# A Minibinder for a Helical Site on a DUF86 Protein

A negatively charged aspartate sits amid valine, proline, alanine and methionine side chains on a DUF86 domain-containing protein from Cellulomonas. This largely helical patch was the target of a 93-residue minibinder. Every structure and binding effect described here was a computational prediction, not a measurement.

Target sequence: MSRDPIDALGVALDHLALMERHRTVGDLAMPVVFDAVCMRLSSAIEALSNVPRDWLDEAFGERWPQIRATRNVIAHVYDQIEEQVIRDVVDRELIELTAGVRRMIDRHAPGLEPELP

Starting binder sequence: MTEEERFEKLEKIVDAIKDDEKKLKIMIIALLAHLSTDGLKEVKEDYSKVKDSKNPEELIELIIELYKVIEKHSSSSKQIENLLNNAEELIKS

At the start, the binder's second helix lay against that aspartate, target Asp35, and reached target Arg40 through its backbone. Its third helix ran from target His22 past Val25 to Pro31 and Val32. All mutations were in the binder, and each variant was compared with the parent sequence, the best design up to that point.

## The two contact helices

The variant with isoleucine 28 to arginine and lysine 44 to alanine had higher predicted affinity than the parent sequence. Binder Ile28 had lacked a steady contact, whereas arginine grazed target Asp35 and Tyr78. Lys44 had rested against target Val32, while alanine only brushed Met30 and Val32. The binder shifted, bringing its Leu40 against target Val32, perhaps because a long, charged side chain had left this nonpolar patch. Both mutations were carried forward.

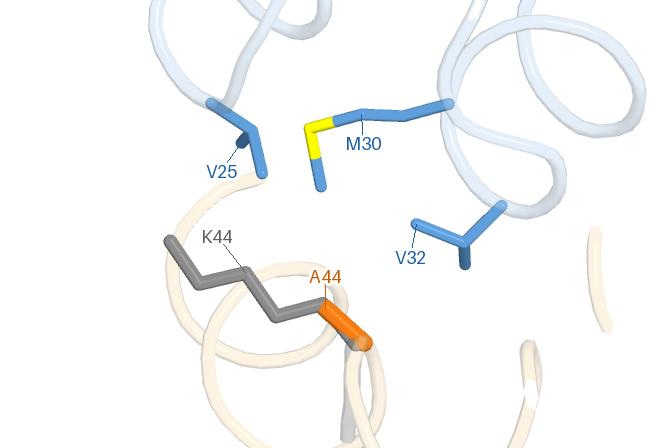
Lysine 44 to alanine near target Val25, Met30 and Val32, with the old side chain gray, the new one orange and target residues blue. Dashes in these pictures mark polar contacts in a single prediction; the text goes by what most predictions agree on, which may be fewer bonds.

The prediction for glutamate 11 to lysine, isoleucine 29 to alanine and alanine 44 to lysine was much weaker binding. No reliable complex emerged. Binder Glu11 had no steady contact, but Ile29 had covered target Asp35, Met39 and Tyr78. Trimming it while restoring the bulky lysine may have spoiled the fit, and the parent was kept.

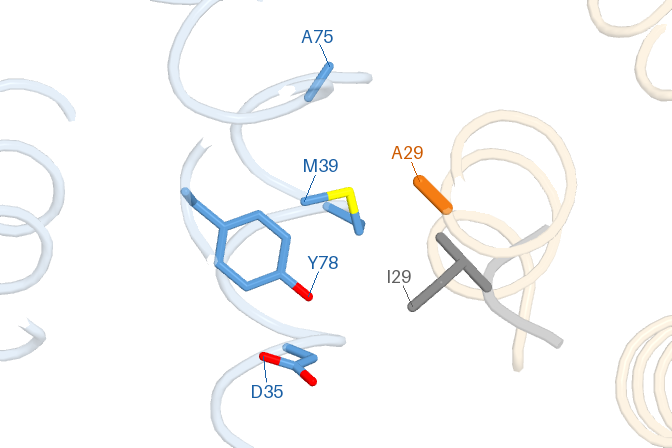
Isoleucine 29 to alanine, with target Asp35, Met39, Ala75 and Tyr78.

With isoleucine 29 to asparagine and aspartate 38 to glutamate, binding was expected to increase. Asparagine retained only the contact with target Met39, which binder Leu32 now also reached. Asp38 had made no steady contact, but glutamate, one carbon longer, formed a salt bridge with target Arg21. That reach plausibly helped, though it was not tested alone. This variant became the parent sequence.

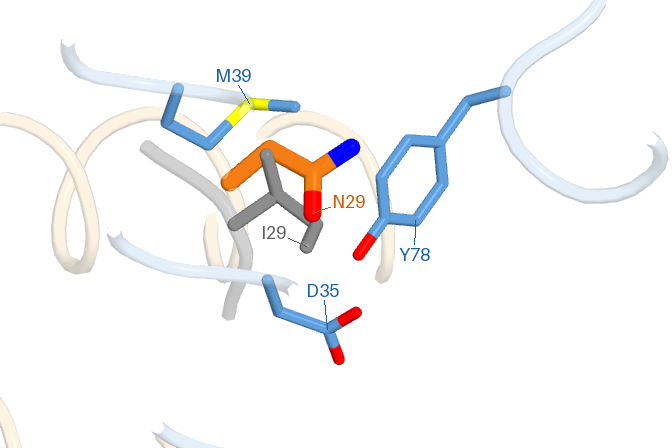
Isoleucine 29 to asparagine, with target Asp35, Met39 and Tyr78.

## The middle of the interface and its polar borders

Carrying leucine 32 to arginine, glutamate 38 to arginine and leucine 40 to glutamine, the binder was predicted to attach far less firmly. Binder Leu40 had nestled among target His22, Val25, Val32, Val33 and Ala36, a mostly nonpolar pocket suited to leucine. The binder now sat differently, with no steady contact from Gln40 or Arg38, and the salt bridge to target Arg21 was gone. Binder Arg32 merely grazed target Arg40, where leucine had covered Asp35 and Met39. The mutations were discarded.

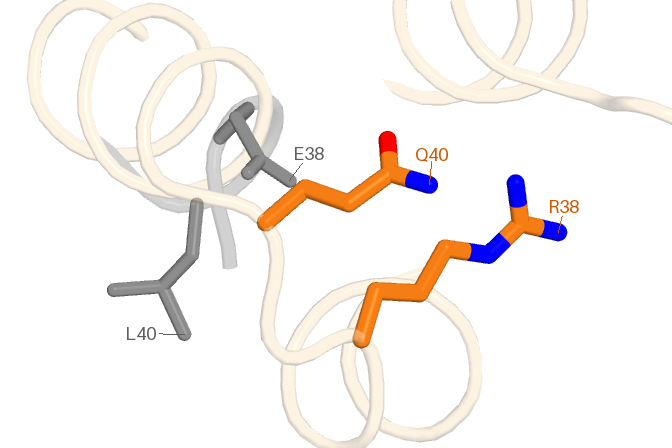
Leucine 40 to glutamine and glutamate 38 to arginine, with the old binder laid onto the new pose and no target residue close enough to draw.

The variant with histidine 34 to aspartate and tyrosine 47 to arginine had far lower predicted affinity. Binder position 34 only brushed target Arg40 in either form. Tyr47 had laid its ring against target Pro31, Val32 and Asp35 and hydrogen-bonded to that aspartate. Arginine, despite its complementary charge, found no steady partner. The binder moved, and its Lys51 lost a salt bridge to target Asp35. Charge apparently could not replace the ring's fit, and the parent stood.

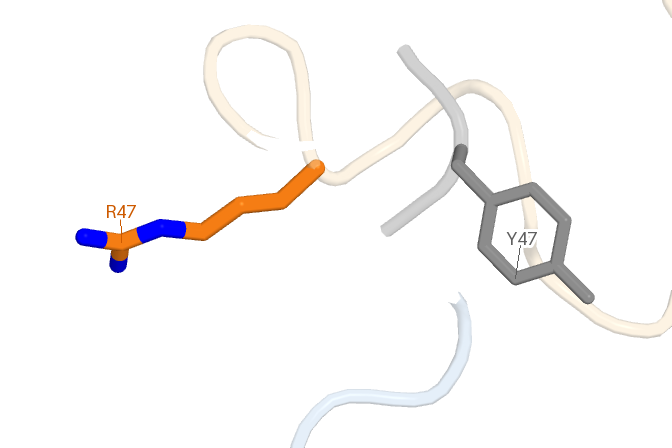
Tyrosine 47 to arginine, with the old binder laid onto the new pose and no target residue near enough to show.

Threonine 37 to leucine, leucine 40 to serine and lysine 51 to asparagine were predicted to weaken binding greatly. Binder Thr37 had touched target Arg21 and hydrogen-bonded to His22, which a leucine side chain cannot do. Serine offered little to fill the Leu40 pocket, and asparagine lacked the charge that had paired Lys51 with target Asp35. The binder could not be placed reliably, and the variant was dropped.

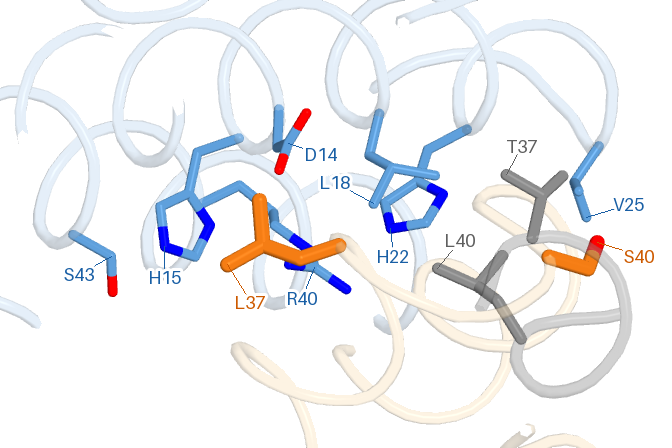
Threonine 37 to leucine and leucine 40 to serine, laid onto the earlier pose, with target Asp14, His15, Leu18, His22, Val25, Arg40 and Ser43.

## Around the target's Pro31 and Val32

With lysine 41 to alanine and tyrosine 47 to glycine, binding was expected to fall sharply. Binder Lys41 had leaned on target Val25, and glycine removed both the ring and the hydroxyl of Tyr47. Glycine also tends to loosen helices, so lost surface and lost rigidity could both explain why no dependable complex formed. The parent was retained.

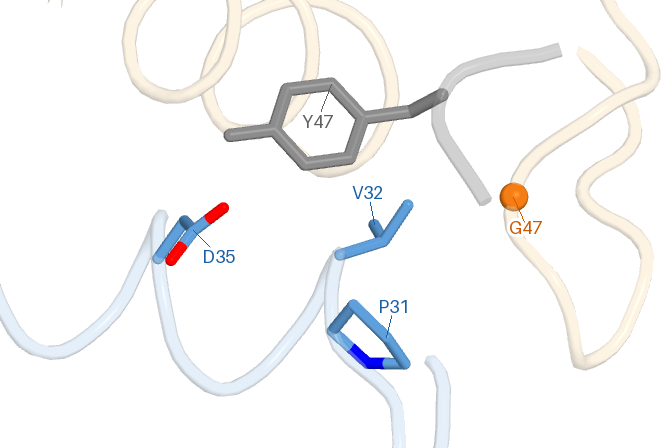
Tyrosine 47 to glycine, with target Pro31, Val32 and Asp35.

Carrying leucine 40 to phenylalanine, alanine 44 to proline and tyrosine 47 to isoleucine, the binder was modelled as holding far less firmly. Its position became uncertain. Phenylalanine may have crowded the leucine's pocket, proline may have kinked the third helix beside target Val32, and isoleucine had no hydroxyl for target Asp35. None was kept.

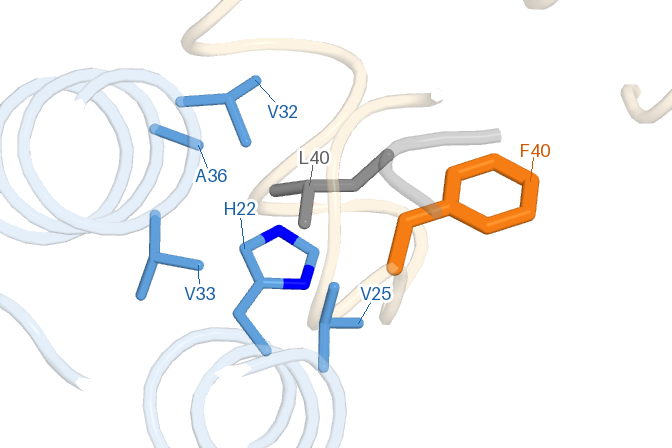
Leucine 40 to phenylalanine, laid onto the earlier pose, with target His22, Val25, Val32, Val33 and Ala36.

The variant with alanine 33 to leucine, glutamate 38 to proline and tyrosine 47 to glutamine had much lower computed affinity. Binder Ala33 had touched target Met39 and made a backbone hydrogen bond to Arg40, a close approach that leucine might obstruct. Proline could not pair with target Arg21, and glutamine had no ring to lay on Pro31. The variant gave no credible complex and was set aside.

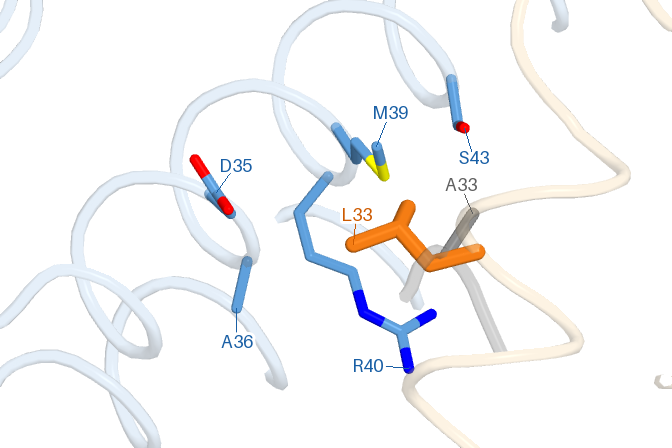
Alanine 33 to leucine, with target Asp35, Ala36, Met39, Arg40 and Ser43.

The prediction for arginine 28 to isoleucine, histidine 34 to tryptophan and tyrosine 47 to histidine was far weaker binding. Binder Arg28 and His34 had only grazed target Tyr78 and Arg40, respectively. Histidine at 47 kept a ring, but perhaps one too short to span target Pro31, Val32 and Asp35. No binding arrangement was trustworthy, and the parent remained.

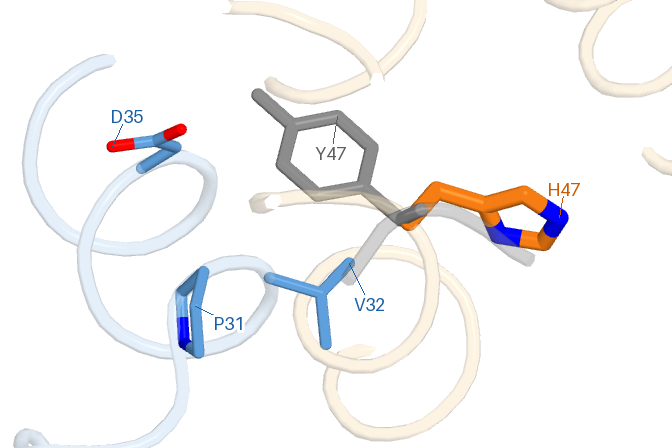
Tyrosine 47 to histidine, laid onto the earlier pose, with target Pro31, Val32 and Asp35.

## Along the target's Asp35 and Met39

With leucine 32 to tyrosine, serine 36 to alanine and lysine 51 to tryptophan, binding was expected to drop steeply. Binder Leu32 had fitted against target Asp35 and Met39, Ser36 had brushed His22 and Arg40, and Lys51 had met Pro31 and Asp35. Two large rings may have exceeded the available room. The complex could not be modelled reliably, and the mutations were abandoned.

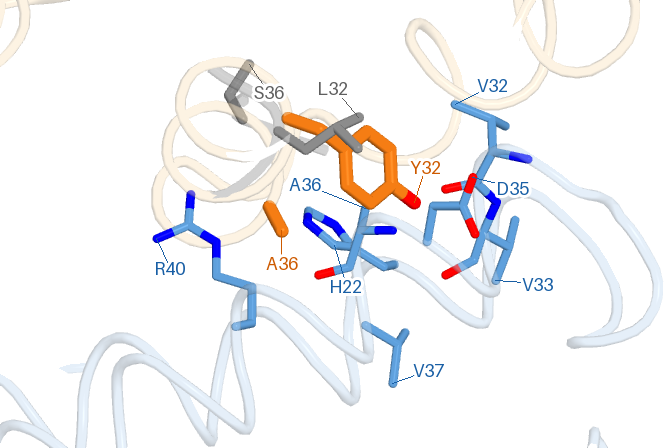
Leucine 32 to tyrosine and serine 36 to alanine, laid onto the earlier pose, with target His22, Val32, Val33, Asp35, Ala36, Val37 and Arg40.

Carrying leucine 32 to isoleucine, alanine 33 to glycine and lysine 51 to serine, the binder was predicted to attach about as firmly as the parent. Isoleucine stayed against target Asp35 and traded Met39 for Ala36. Glycine lost Met39 but preserved the backbone bond to target Arg40. Serine still touched target Pro31 without the salt bridge to Asp35, suggesting that this bridge was dispensable here. With no clear gain, the parent was kept.

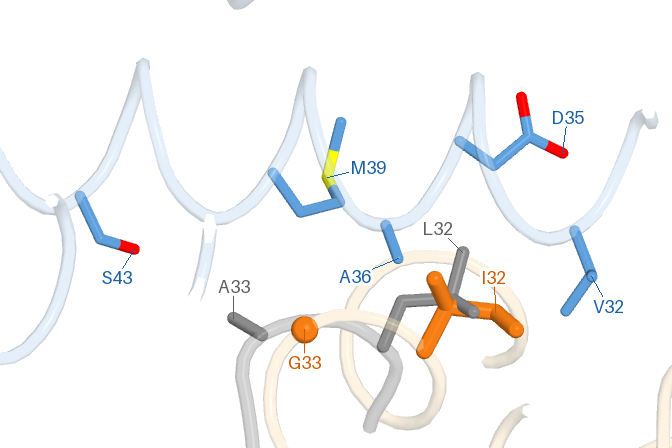
Leucine 32 to isoleucine and alanine 33 to glycine, with target Val32, Asp35, Ala36, Met39 and Ser43.

## From the target's His22 to Arg40

The variant with threonine 37 to tryptophan and alanine 44 to tryptophan had far lower predicted affinity. Threonine had hydrogen-bonded to target His22, and alanine had sat lightly by target Met30 and Val32. The largest side chain, placed at both spots, probably held the third helix away. No convincing complex resulted, and neither mutation was retained.

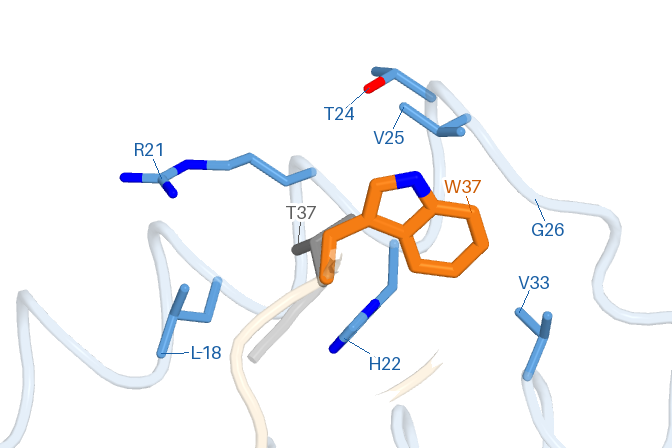
Threonine 37 to tryptophan, with target Leu18, Arg21, His22, Thr24, Val25, Gly26 and Val33.

Asparagine 29 to leucine and leucine 40 to asparagine were predicted to weaken binding severely. Binder Asn29 had touched target Met39, where the similarly nonpolar isoleucine had once been accommodated. The likelier cause was therefore the polar amide at binder position 40, facing the target's valines. The binder found no dependable placement, and the parent stood.

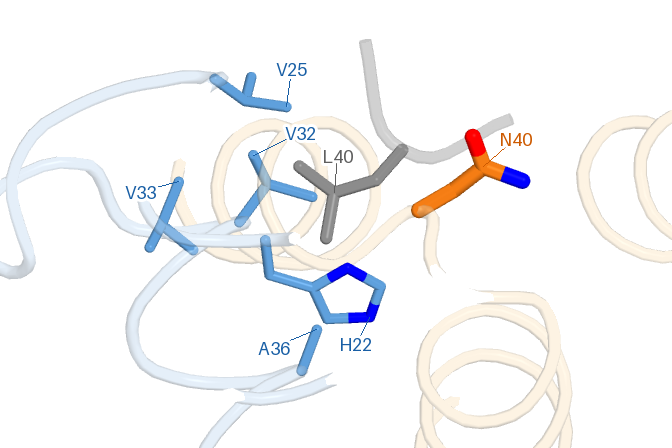
Leucine 40 to asparagine, laid onto the earlier pose, with target His22, Val25, Val32, Val33 and Ala36.

With leucine 35 to isoleucine, glutamate 57 to lysine and glutamine 79 to glutamate, binding was expected to increase. Binder position 35, in a loop, kept its backbone hydrogen bond to target Arg40. Positions 57 and 79 had no steady target contact before or after. Binder Leu32 gained target Ala36, but the contacts did not clearly explain the improvement. All three mutations entered the parent sequence.

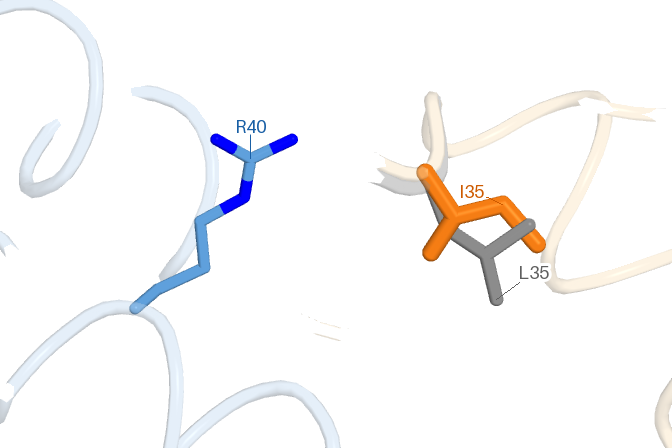
Leucine 35 to isoleucine, with target Arg40.

Carrying alanine 33 to isoleucine, histidine 34 to phenylalanine and valine 43 to phenylalanine, the binder was predicted to attach much less firmly. Binder Ala33 had supplied a backbone bond to target Arg40, while His34 and Val43 had skimmed target Arg40 and Val32, respectively. The added bulk may have prevented that close approach. The modelled complex was unreliable, and the variant was rejected.

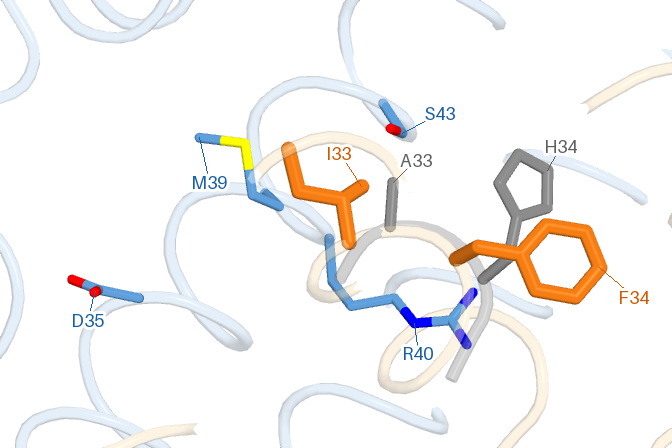
Alanine 33 to isoleucine and histidine 34 to phenylalanine, laid onto the earlier pose, with target Asp35, Met39, Arg40 and Ser43.

## The resulting interface

The best design carried Arg28, Asn29, Ile35, Glu38, Ala44, Lys57 and Glu79 in place of the starting residues. Its interface was modelled with confidence, and its predicted binding was far better than at the start.

Final binder sequence: MTEEERFEKLEKIVDAIKDDEKKLKIMRNALLAHISTEGLKEVAEDYSKVKDSKNPKELIELIIELYKVIEKHSSSSKEIENLLNNAEELIKS

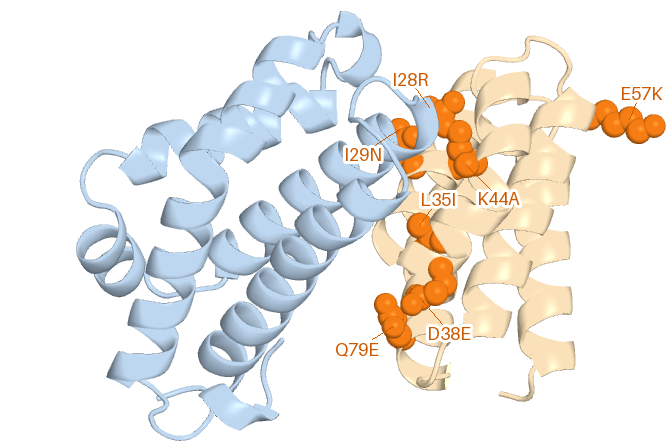
The final complex, with the target pale blue, the binder pale orange and side chains that differ from the start as orange spheres.

Because mutations came in groups, each positional preference was an inference. The predictions favored two anchors on the binder's third helix: Leu40 among target His22, Val25, Val32 and Ala36, and Tyr47 across target Pro31 and Val32, hydrogen-bonded to Asp35. Every variant that replaced either fared far worse. Around them, the predictions favored binder Thr37 for target His22, Glu38 for target Arg21 and a small alanine at 44.

On the second helix and adjoining loop, they favored leucine or isoleucine at binder position 32, alanine or glycine at 33, and backbone bonds from 33 and 35 to target Arg40. Asparagine sufficed at 29, and serine could stand in for lysine at 51. The changes to avoid were polar or aromatic residues at binder position 40, loss of the tyrosine at 47, added bulk at 32, 33, 37 or 44, and proline in the third helix.